Substitutions in a minibinder against an AAA domain protein from the Terrabacteria group

Target sequence: MKKLYLITGPMGVGKTTVGKLLSNTINKTAFIDGDWCIDIHPFIGNKETKGMAINNIIHMIRNYYHCSECNQIVLSWVMSINTVNKIMLSVSDLDLEIYNISLICDKESLAKRWHNDMKTEWRINELLEQSIQSIKSYNDRETSHVIDTSNLLPEQVVELIISKSY

Starting binder sequence: SAAEDVAEKALDEALARFYVRDAKKQPEVNRMTKEAKKEMGEFMVAFIKSQGLTKEELEAAKEALREDFKYLPELLEKILEGVDQ

In silico complex, binder last:
């Protein structure tokens, strides 16, 4: 049975780093960054473009699922509960084992990771406050496996995901 | 549109009720069961019919449902038939 890892969490928590590392650790694994699927210039994030991005993501998941060289698929994206649920619905006809994972950390760790990731200028301080406010919503998700990464290296987070020790 | 909002709300409420239930039973692996999909469809029909949509609004809601369920044609057909009755 093929596996789908849905890795979500606050912006700046390290989803892409963990997702890339997870996909590189397991053989025949595809990696999807949801941000690739909304990469419009100039950037416009609204209901229409987010709906388009979800459709792009589902299309990629389905194409990887049908590829004989792909046994596992990792998606990293900032996703609301409703977005996760829509993806789940749209792949529910496929024989997938699905792991819904929320990465969180304390606000101090998030701010530090945000600063260390500031080599991209789009990570502005106003968005940092929004990301901090979102931690509670990810922590409260009853349908996901929540991993507190405050004191963990990316490699340790990946080990927890693979061993299901979260 | 208001009709698209009804379809979106029906889906969001159905997923919250029936996906959450199944995910809690199997927190290790989140899957929608055939039972959950069936119950979701029945809930969505009842929800949409309760909204008192005009004929034009109902057709707009049905178009939104076609996009949401394009990979689940059997479930879609049951929902579309149900909201027409």
């Amino acid at each position: 049975m093929k596996k789908l890892y849905l890795i979500t969490g606050p912006m700046g928590v390290g989803k892409t780093t963990v997702g890339k590392l997870l996909s590189n650790t397991i053989n025949k694994t595809a990696f999807i960054d949801g941000d690739w699927c909304i990469d419009i210039h100039p950037f416009i994030g609204n209901k229409e473009t987010k709906g388009m991005a979800i459709n792009n993501i589902i299309h990629m998941i389905r194409n990887y699922y049908h590829c004989s060289e792909c046994n596992q698929i990792v998606l990293s994206w900032v996703m609301s509960i409703n977005t996760v649920n829509k993806i789940m619905l749209s792949v529910s006809d496929l024989d997938l084992e699905i792991y819904n994972i929320s990465l969180i950390c304390d606000k101090e760790s998030l701010a530090k990771r945000w600063h260390n990731d500031m080599k991209t200028e789009w990570r502005i301080n106003e968005l940092l406050e929004q990301s901090i406010q979102s931690i509670k919503s990810y922590n409260d998700r009853e349908t996901s496996h929540v991993i507190d990464t405050s004191n963990l290296l990316p490699e340790q987070v990946v080990e927890l995901i693979i061993s299901k020790s979260y | 549109s208001a009709a698209e909002d009804v379809a979106e709300k029906a889906l969001d409420e159905a997923l919250a009720r029936f996906y959450v239930r199944d995910a809690k039973k199997q927190p290790e692996v989140n899957r929608m069961t055939k039972e959950a999909k069936k119950e979701m469809g029945e809930f969505m029909v009842a929800f949409i019919k309760s909204q008192g949509l005009t004929k034009e609004e109902l057709e707009a809601a049905k178009e939104a449902l076609r996009e949401d369920f394009k990979y689940l044609p059997e479930l879609l057909e049951k929902i579309l038939e149900g909201v027409d009755q």

All structures were modelled, and every effect on binding is a prediction drawn from them rather than a measurement.

1. Binder tyrosine 19 (helix 1) was changed to histidine, phenylalanine 69 (helix 3) to proline and loop leucine 72 to methionine. Tyr19 had rested on target Met88, the other two on target Leu89. Predicted binding was greatly reduced, and the starting design remained the reference. The mutant could not be placed reliably on the target. Proline may have distorted helix 3, though its effect was not isolated.

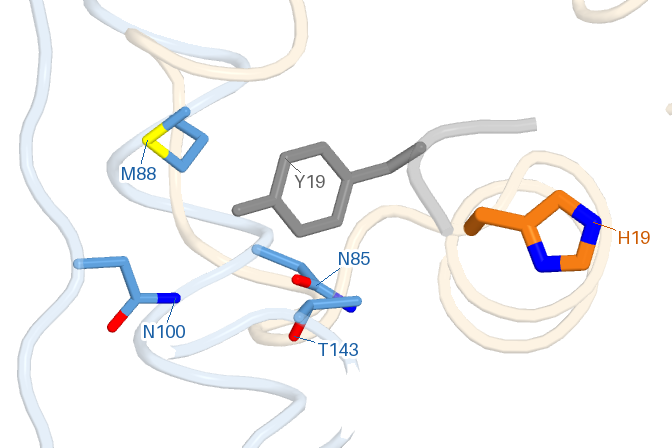
Tyrosine 19 to histidine, overlaid on the starting pose near target Met88, with the old side chain gray, the new one orange and target residues blue. Each close-up shows one of several predicted models, with close polar atoms joined by dashes; the discussion ignores those that don't recur across predictions.

2. Alanine 10 (helix 1) became valine, and in the following loop glutamate 28 became tyrosine and asparagine 30 leucine. Ala10 had no stable contact, Glu28 touched target Lys164, and Asn30 met target Met88 and hydrogen-bonded to Ile98 through the backbone. The modelled complex seemed more tightly bound, making this the reference. Tyr28 lay against target Ser144 and His145, and Leu30 against Met88 and Ile98, plausibly burying more nonpolar surface. Val10 stayed off the interface.

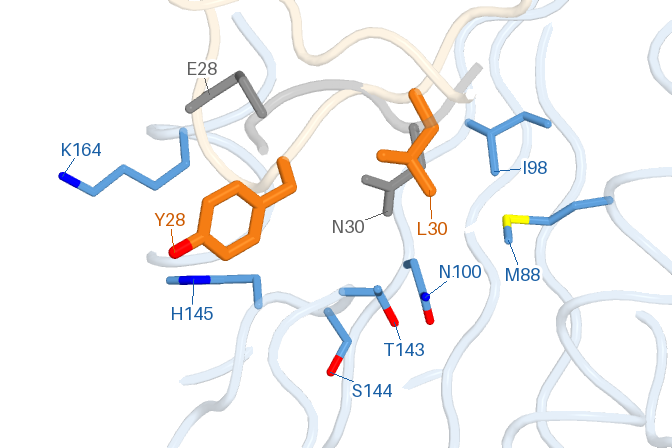
Glutamate 28 to tyrosine and asparagine 30 to leucine, near target Met88, Ile98, Ser144 and His145.

3. Tyrosine 28 went to glycine and leucine 30 to isoleucine, altering the loop over target Ser144, His145, Met88 and Ile98. The mutant was predicted to bind less strongly and was dropped. Gly28 only grazed the target, while Ile30 kept Met88 but lost Ile98. Reduced packing or a floppier loop could have been responsible.

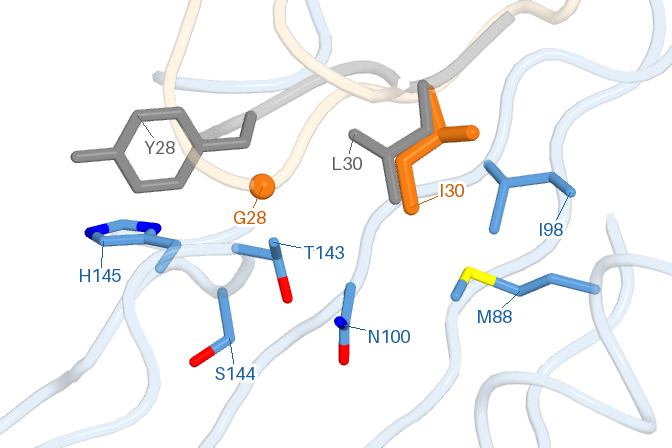
Tyrosine 28 to glycine and leucine 30 to isoleucine, near target Met88, Ile98 and His145.

4. Leucine 15 (helix 1), beside target Asn85, became phenylalanine, and leucine 72, beside target Leu89, became glutamine. The prediction was essentially no change in affinity, so the reference stood. Phe15 also reached target Met88 and Leu89, and Gln72 hydrogen-bonded to Ser92. Binder Tyr19 lost its Met88 contact, perhaps offsetting these additions.

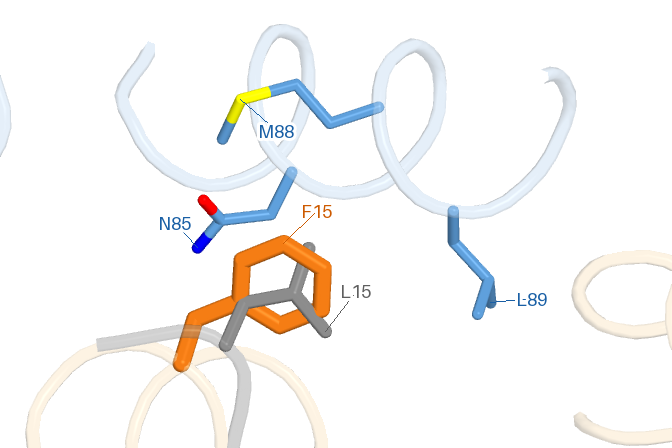
Leucine 15 to phenylalanine, beside target Asn85, Met88 and Leu89.

5. In helix 2, lysine 37 was changed to glutamine and glutamate 39 to alanine. Lys37 had brushed target Ser92 and Asp93, and Glu39 had no lasting contact. Computed binding was reduced, and neither substitution was kept. Gln37 brushed only Ser92, and binder Leu11 left target Asn85. Removing a positive charge near target Asp93 may have cost some attraction.

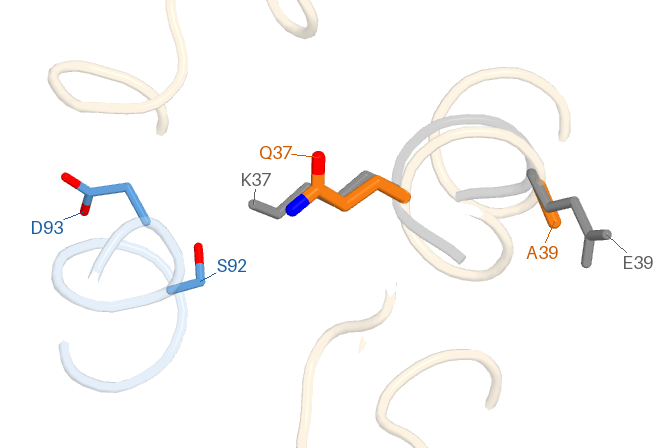
Lysine 37 to glutamine and glutamate 39 to alanine, with target Ser92 and Asp93.

6. Lysine 25 (helix 1) became alanine, lysine 37 leucine and phenylalanine 69 tyrosine. The lysines had lightly touched target Lys164 and Ser92/Asp93, respectively, and Phe69 sat on target Leu89. The modelled complex seemed far more loosely bound, and the reference was retained. Ala25 lost contact, Leu37 grazed Ser92, and Tyr69 stayed on Leu89. Binder Asp68 gained a salt bridge to target Lys86, while Asp12 lost packing on target Asn82. These shifts hardly explained so large a drop.

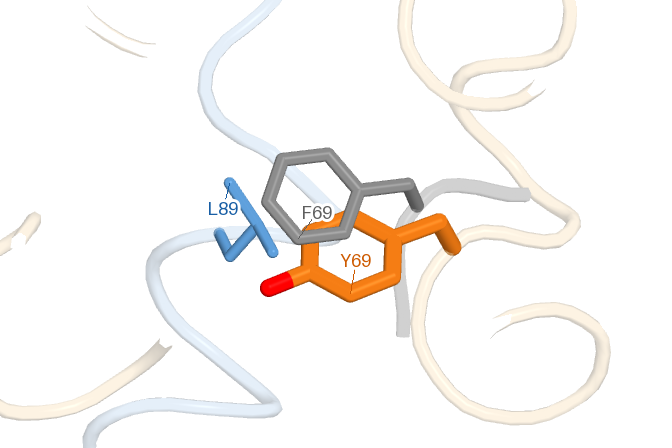
Phenylalanine 69 to tyrosine, beside target Leu89.

7. Glutamate 8 (helix 1), then against target Asn82, was changed to tyrosine, together with phenylalanine 69 to tyrosine over target Leu89. The mutant was expected to bind much less strongly and was discarded. Both tyrosines kept those contacts, but binder Asp12 lost packing on target Asn82, and Tyr71 on target Ser90. Sharing Tyr69 with mutant 6 suggested that the hydroxyl was poorly accommodated in this reference, although losing Glu8's charge may also have mattered.

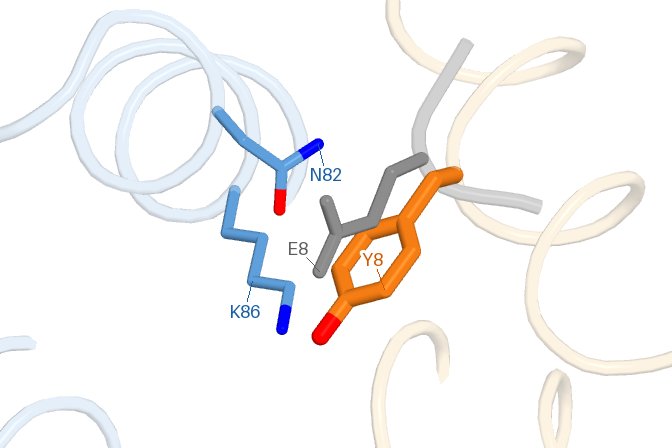
Glutamate 8 to tyrosine, near target Asn82 and Lys86.

8. Aspartate 12 (helix 1) and leucine 30 each became phenylalanine. Asp12 had hydrogen-bonded to target Asn82 and Asn85, and Leu30 had contacted target Met88 and Ile98. A gain of affinity was predicted, and this became the reference. Phe12 covered target Ile81 and Asn82. Phe30 kept both nonpolar partners and restored the backbone hydrogen bond to Ile98, while binder Glu8 replaced Glu4 in pairing with target Lys47. Either ring could have helped by covering hydrophobic surface.

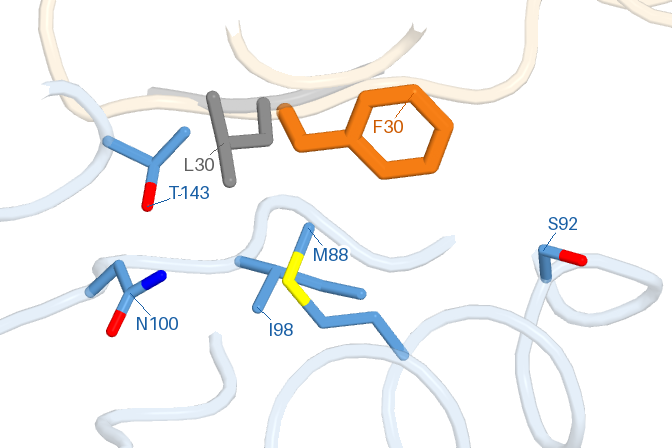
Leucine 30 to phenylalanine, beside target Met88 and Ile98.

9. In helix 1, arginine 17 was changed to glutamate and arginine 21 to methionine. Neither had contacted the target consistently. Predicted binding improved, and both substitutions entered the reference. The new side chains also stayed off the interface, so contacts offered no explanation. Altered charge or helix stability might have contributed.

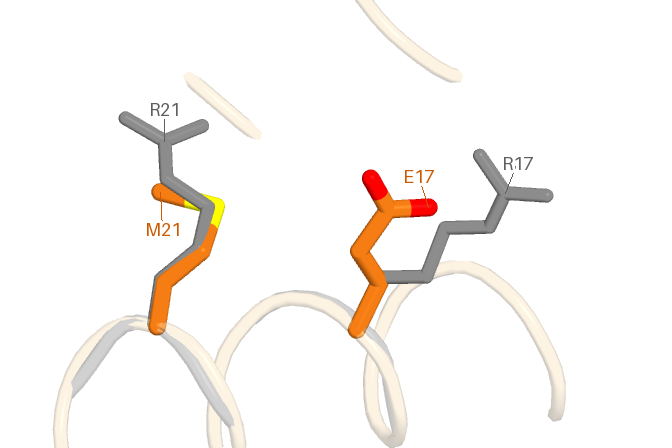
Arginine 17 to glutamate and arginine 21 to methionine, with no target residue near enough to show.

10. Tyrosine 28 became threonine and phenylalanine 69, on target Leu89, became tyrosine. Tyr28 had touched target Ser144, His145 and Lys164 and shared a backbone hydrogen bond with Asn100. The modelled complex seemed about as tightly bound, leaving the reference in place. Thr28 retained only His145, Tyr69 stayed on Leu89, and binder Tyr19 gained a hydrogen bond to the Leu89 backbone. Tyr69's effect thus appeared to depend on context.

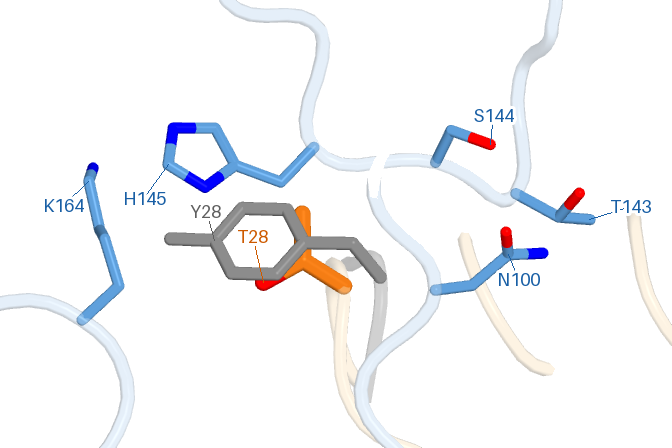
Tyrosine 28 to threonine, near target Asn100, Ser144, His145 and Lys164.

11. Phenylalanine 12, on target Ile81 and Asn82, went to valine, and loop methionine 32, on target Ser92, to leucine. The mutant was predicted to bind less strongly and was set aside. Val12 reached only Asn82, Leu32 kept Ser92, and binder Arg31 lost target Glu97. Either valine's modest helix propensity or a disturbed loop could have contributed.

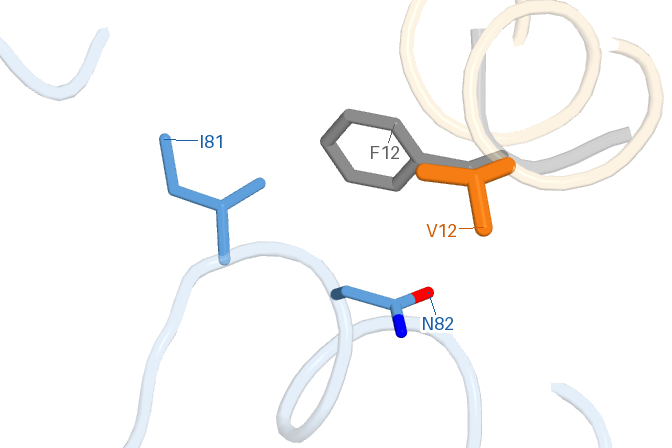
Phenylalanine 12 to valine, beside target Ile81 and Asn82.

12. Phenylalanine 12 became serine, and loop valine 29 became arginine. They had touched target Ile81/Asn82 and Tyr99, respectively. No appreciable change in affinity was predicted, and the reference stood. Ser12 scarcely reached Asn82, while Arg29 still lay on Tyr99. The ring at 12 therefore looked dispensable, shifting suspicion in mutant 11 toward Leu32.

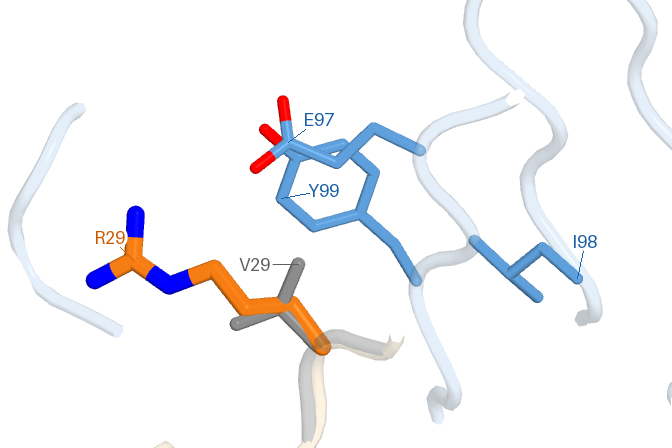
Valine 29 to arginine, near target Glu97, Ile98 and Tyr99.

13. Glutamate 8 was changed to arginine, phenylalanine 30 to serine and loop lysine 70 to isoleucine. Glu8 had formed a salt bridge with target Lys47, Phe30 had engaged target Met88 and Ile98, and Lys70 had no stable partner. Computed binding fell sharply, and the mutant was dropped. Arg8 lost contact, and Ser30 kept only the backbone bond to Ile98, although Ile70 reached target Asn55 and His59. Charge reversal near Lys47 and lost packing on Met88 were both plausible causes.

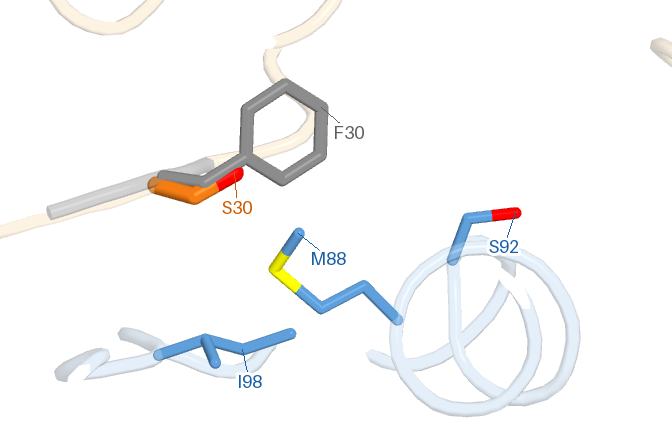
Phenylalanine 30 to serine, near target Met88 and Ile98.

14. Leucine 15, now on target Leu89, became isoleucine, and tyrosine 28, at target Asn100, Ser144, His145 and Lys164, became glutamine. The modelled complex seemed roughly as tightly bound, and the reference was kept. Ile15 met target Asn85 instead, and Gln28 only skimmed Tyr99 and Lys164. As in mutant 10, Tyr28's broad contacts appeared nonessential.

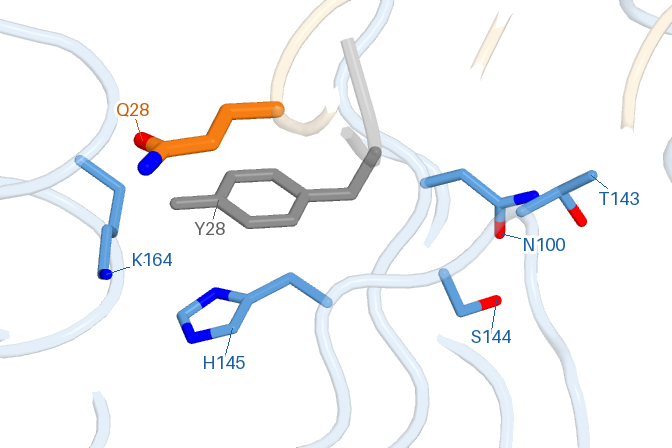
Tyrosine 28 to glutamine, near target Asn100, His145 and Lys164.

15. Phenylalanine 12, on target Ile81 and Asn82, reverted to aspartate, and tyrosine 19, on target Asn85 and Met88, became phenylalanine. The mutant was expected to bind about as strongly and was not adopted. Asp12 hydrogen-bonded to target Asn82 and paired with Lys86, while Phe19 kept both contacts without a hydroxyl. Polar bonds apparently served as well as packing at 12, hinting that Phe30 had mattered more in mutant 8.

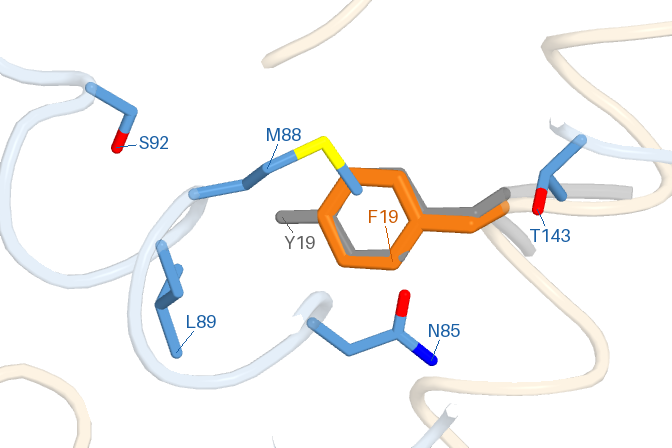
Tyrosine 19 to phenylalanine, beside target Asn85 and Met88.

16. Phenylalanine 12 became threonine, alanine 16 (helix 1) lysine and aspartate 68 (helix 3) asparagine. Phe12 had covered target Ile81 and Asn82, Ala16 had grazed Ile81 and Asn85, and Asp68 had grazed Leu89 and Ser90. Predicted affinity was about the same, and the reference stood. Thr12 kept Asn82, and Asn68 remained peripheral. Lys16 leaned on Ile81, perhaps standing in for the missing ring.

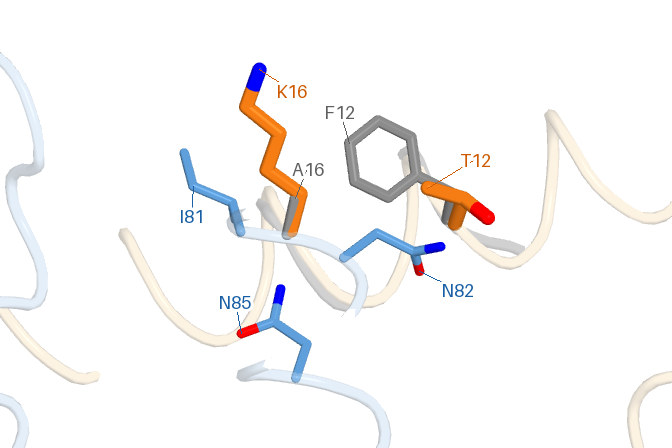
Phenylalanine 12 to threonine and alanine 16 to lysine, near target Ile81, Asn82 and Asn85.

The best design was mutant 9, carrying Val10, Phe12, Glu17, Met21, Tyr28 and Phe30. It was predicted to bind far better than the starting design, with a confidently modelled interface.

Final binder sequence: SAAEDVAEKVLFEALAEFYVMDAKKQPYVFRMTKEAKKEMGEFMVAFIKSQGLTKEELEAAKEALREDFKYLPELLEKILEGVDQ

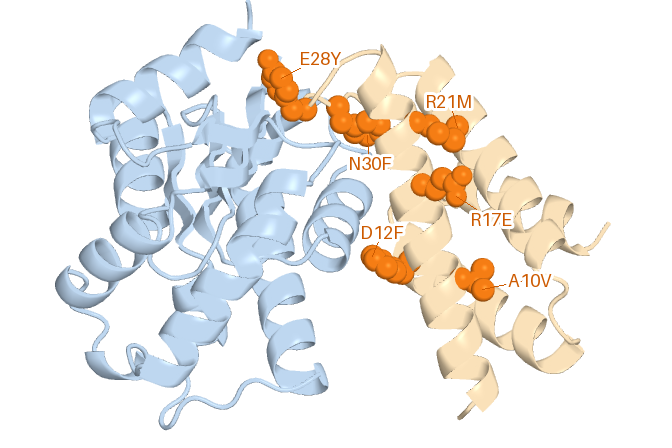
The final complex, with the target pale blue, the binder pale orange and side chains differing from the start as orange spheres.

The predictions favored nonpolar cover for target Met88 and Leu89, supplied by binder Leu15, Tyr19, Phe30, Met40 and Phe69. Position 30 did best with a large hydrophobic side chain and a backbone bond to the target strand at Ile98, and position 19 accepted either tyrosine or phenylalanine. At the edges, the models favored an acidic residue at 8 facing target Lys47, and retention of Met32 and Lys37 near target Ser92. Binder positions 12, 15, 28 and 29 appeared more permissive.

Predicted losses argued against proline at 69, glycine at 28, serine or isoleucine at 30, and arginine or tyrosine at 8. Tyrosine at 69 was risky, though tolerated in one context. Every substitution came with others, so each of these preferences remained an inference.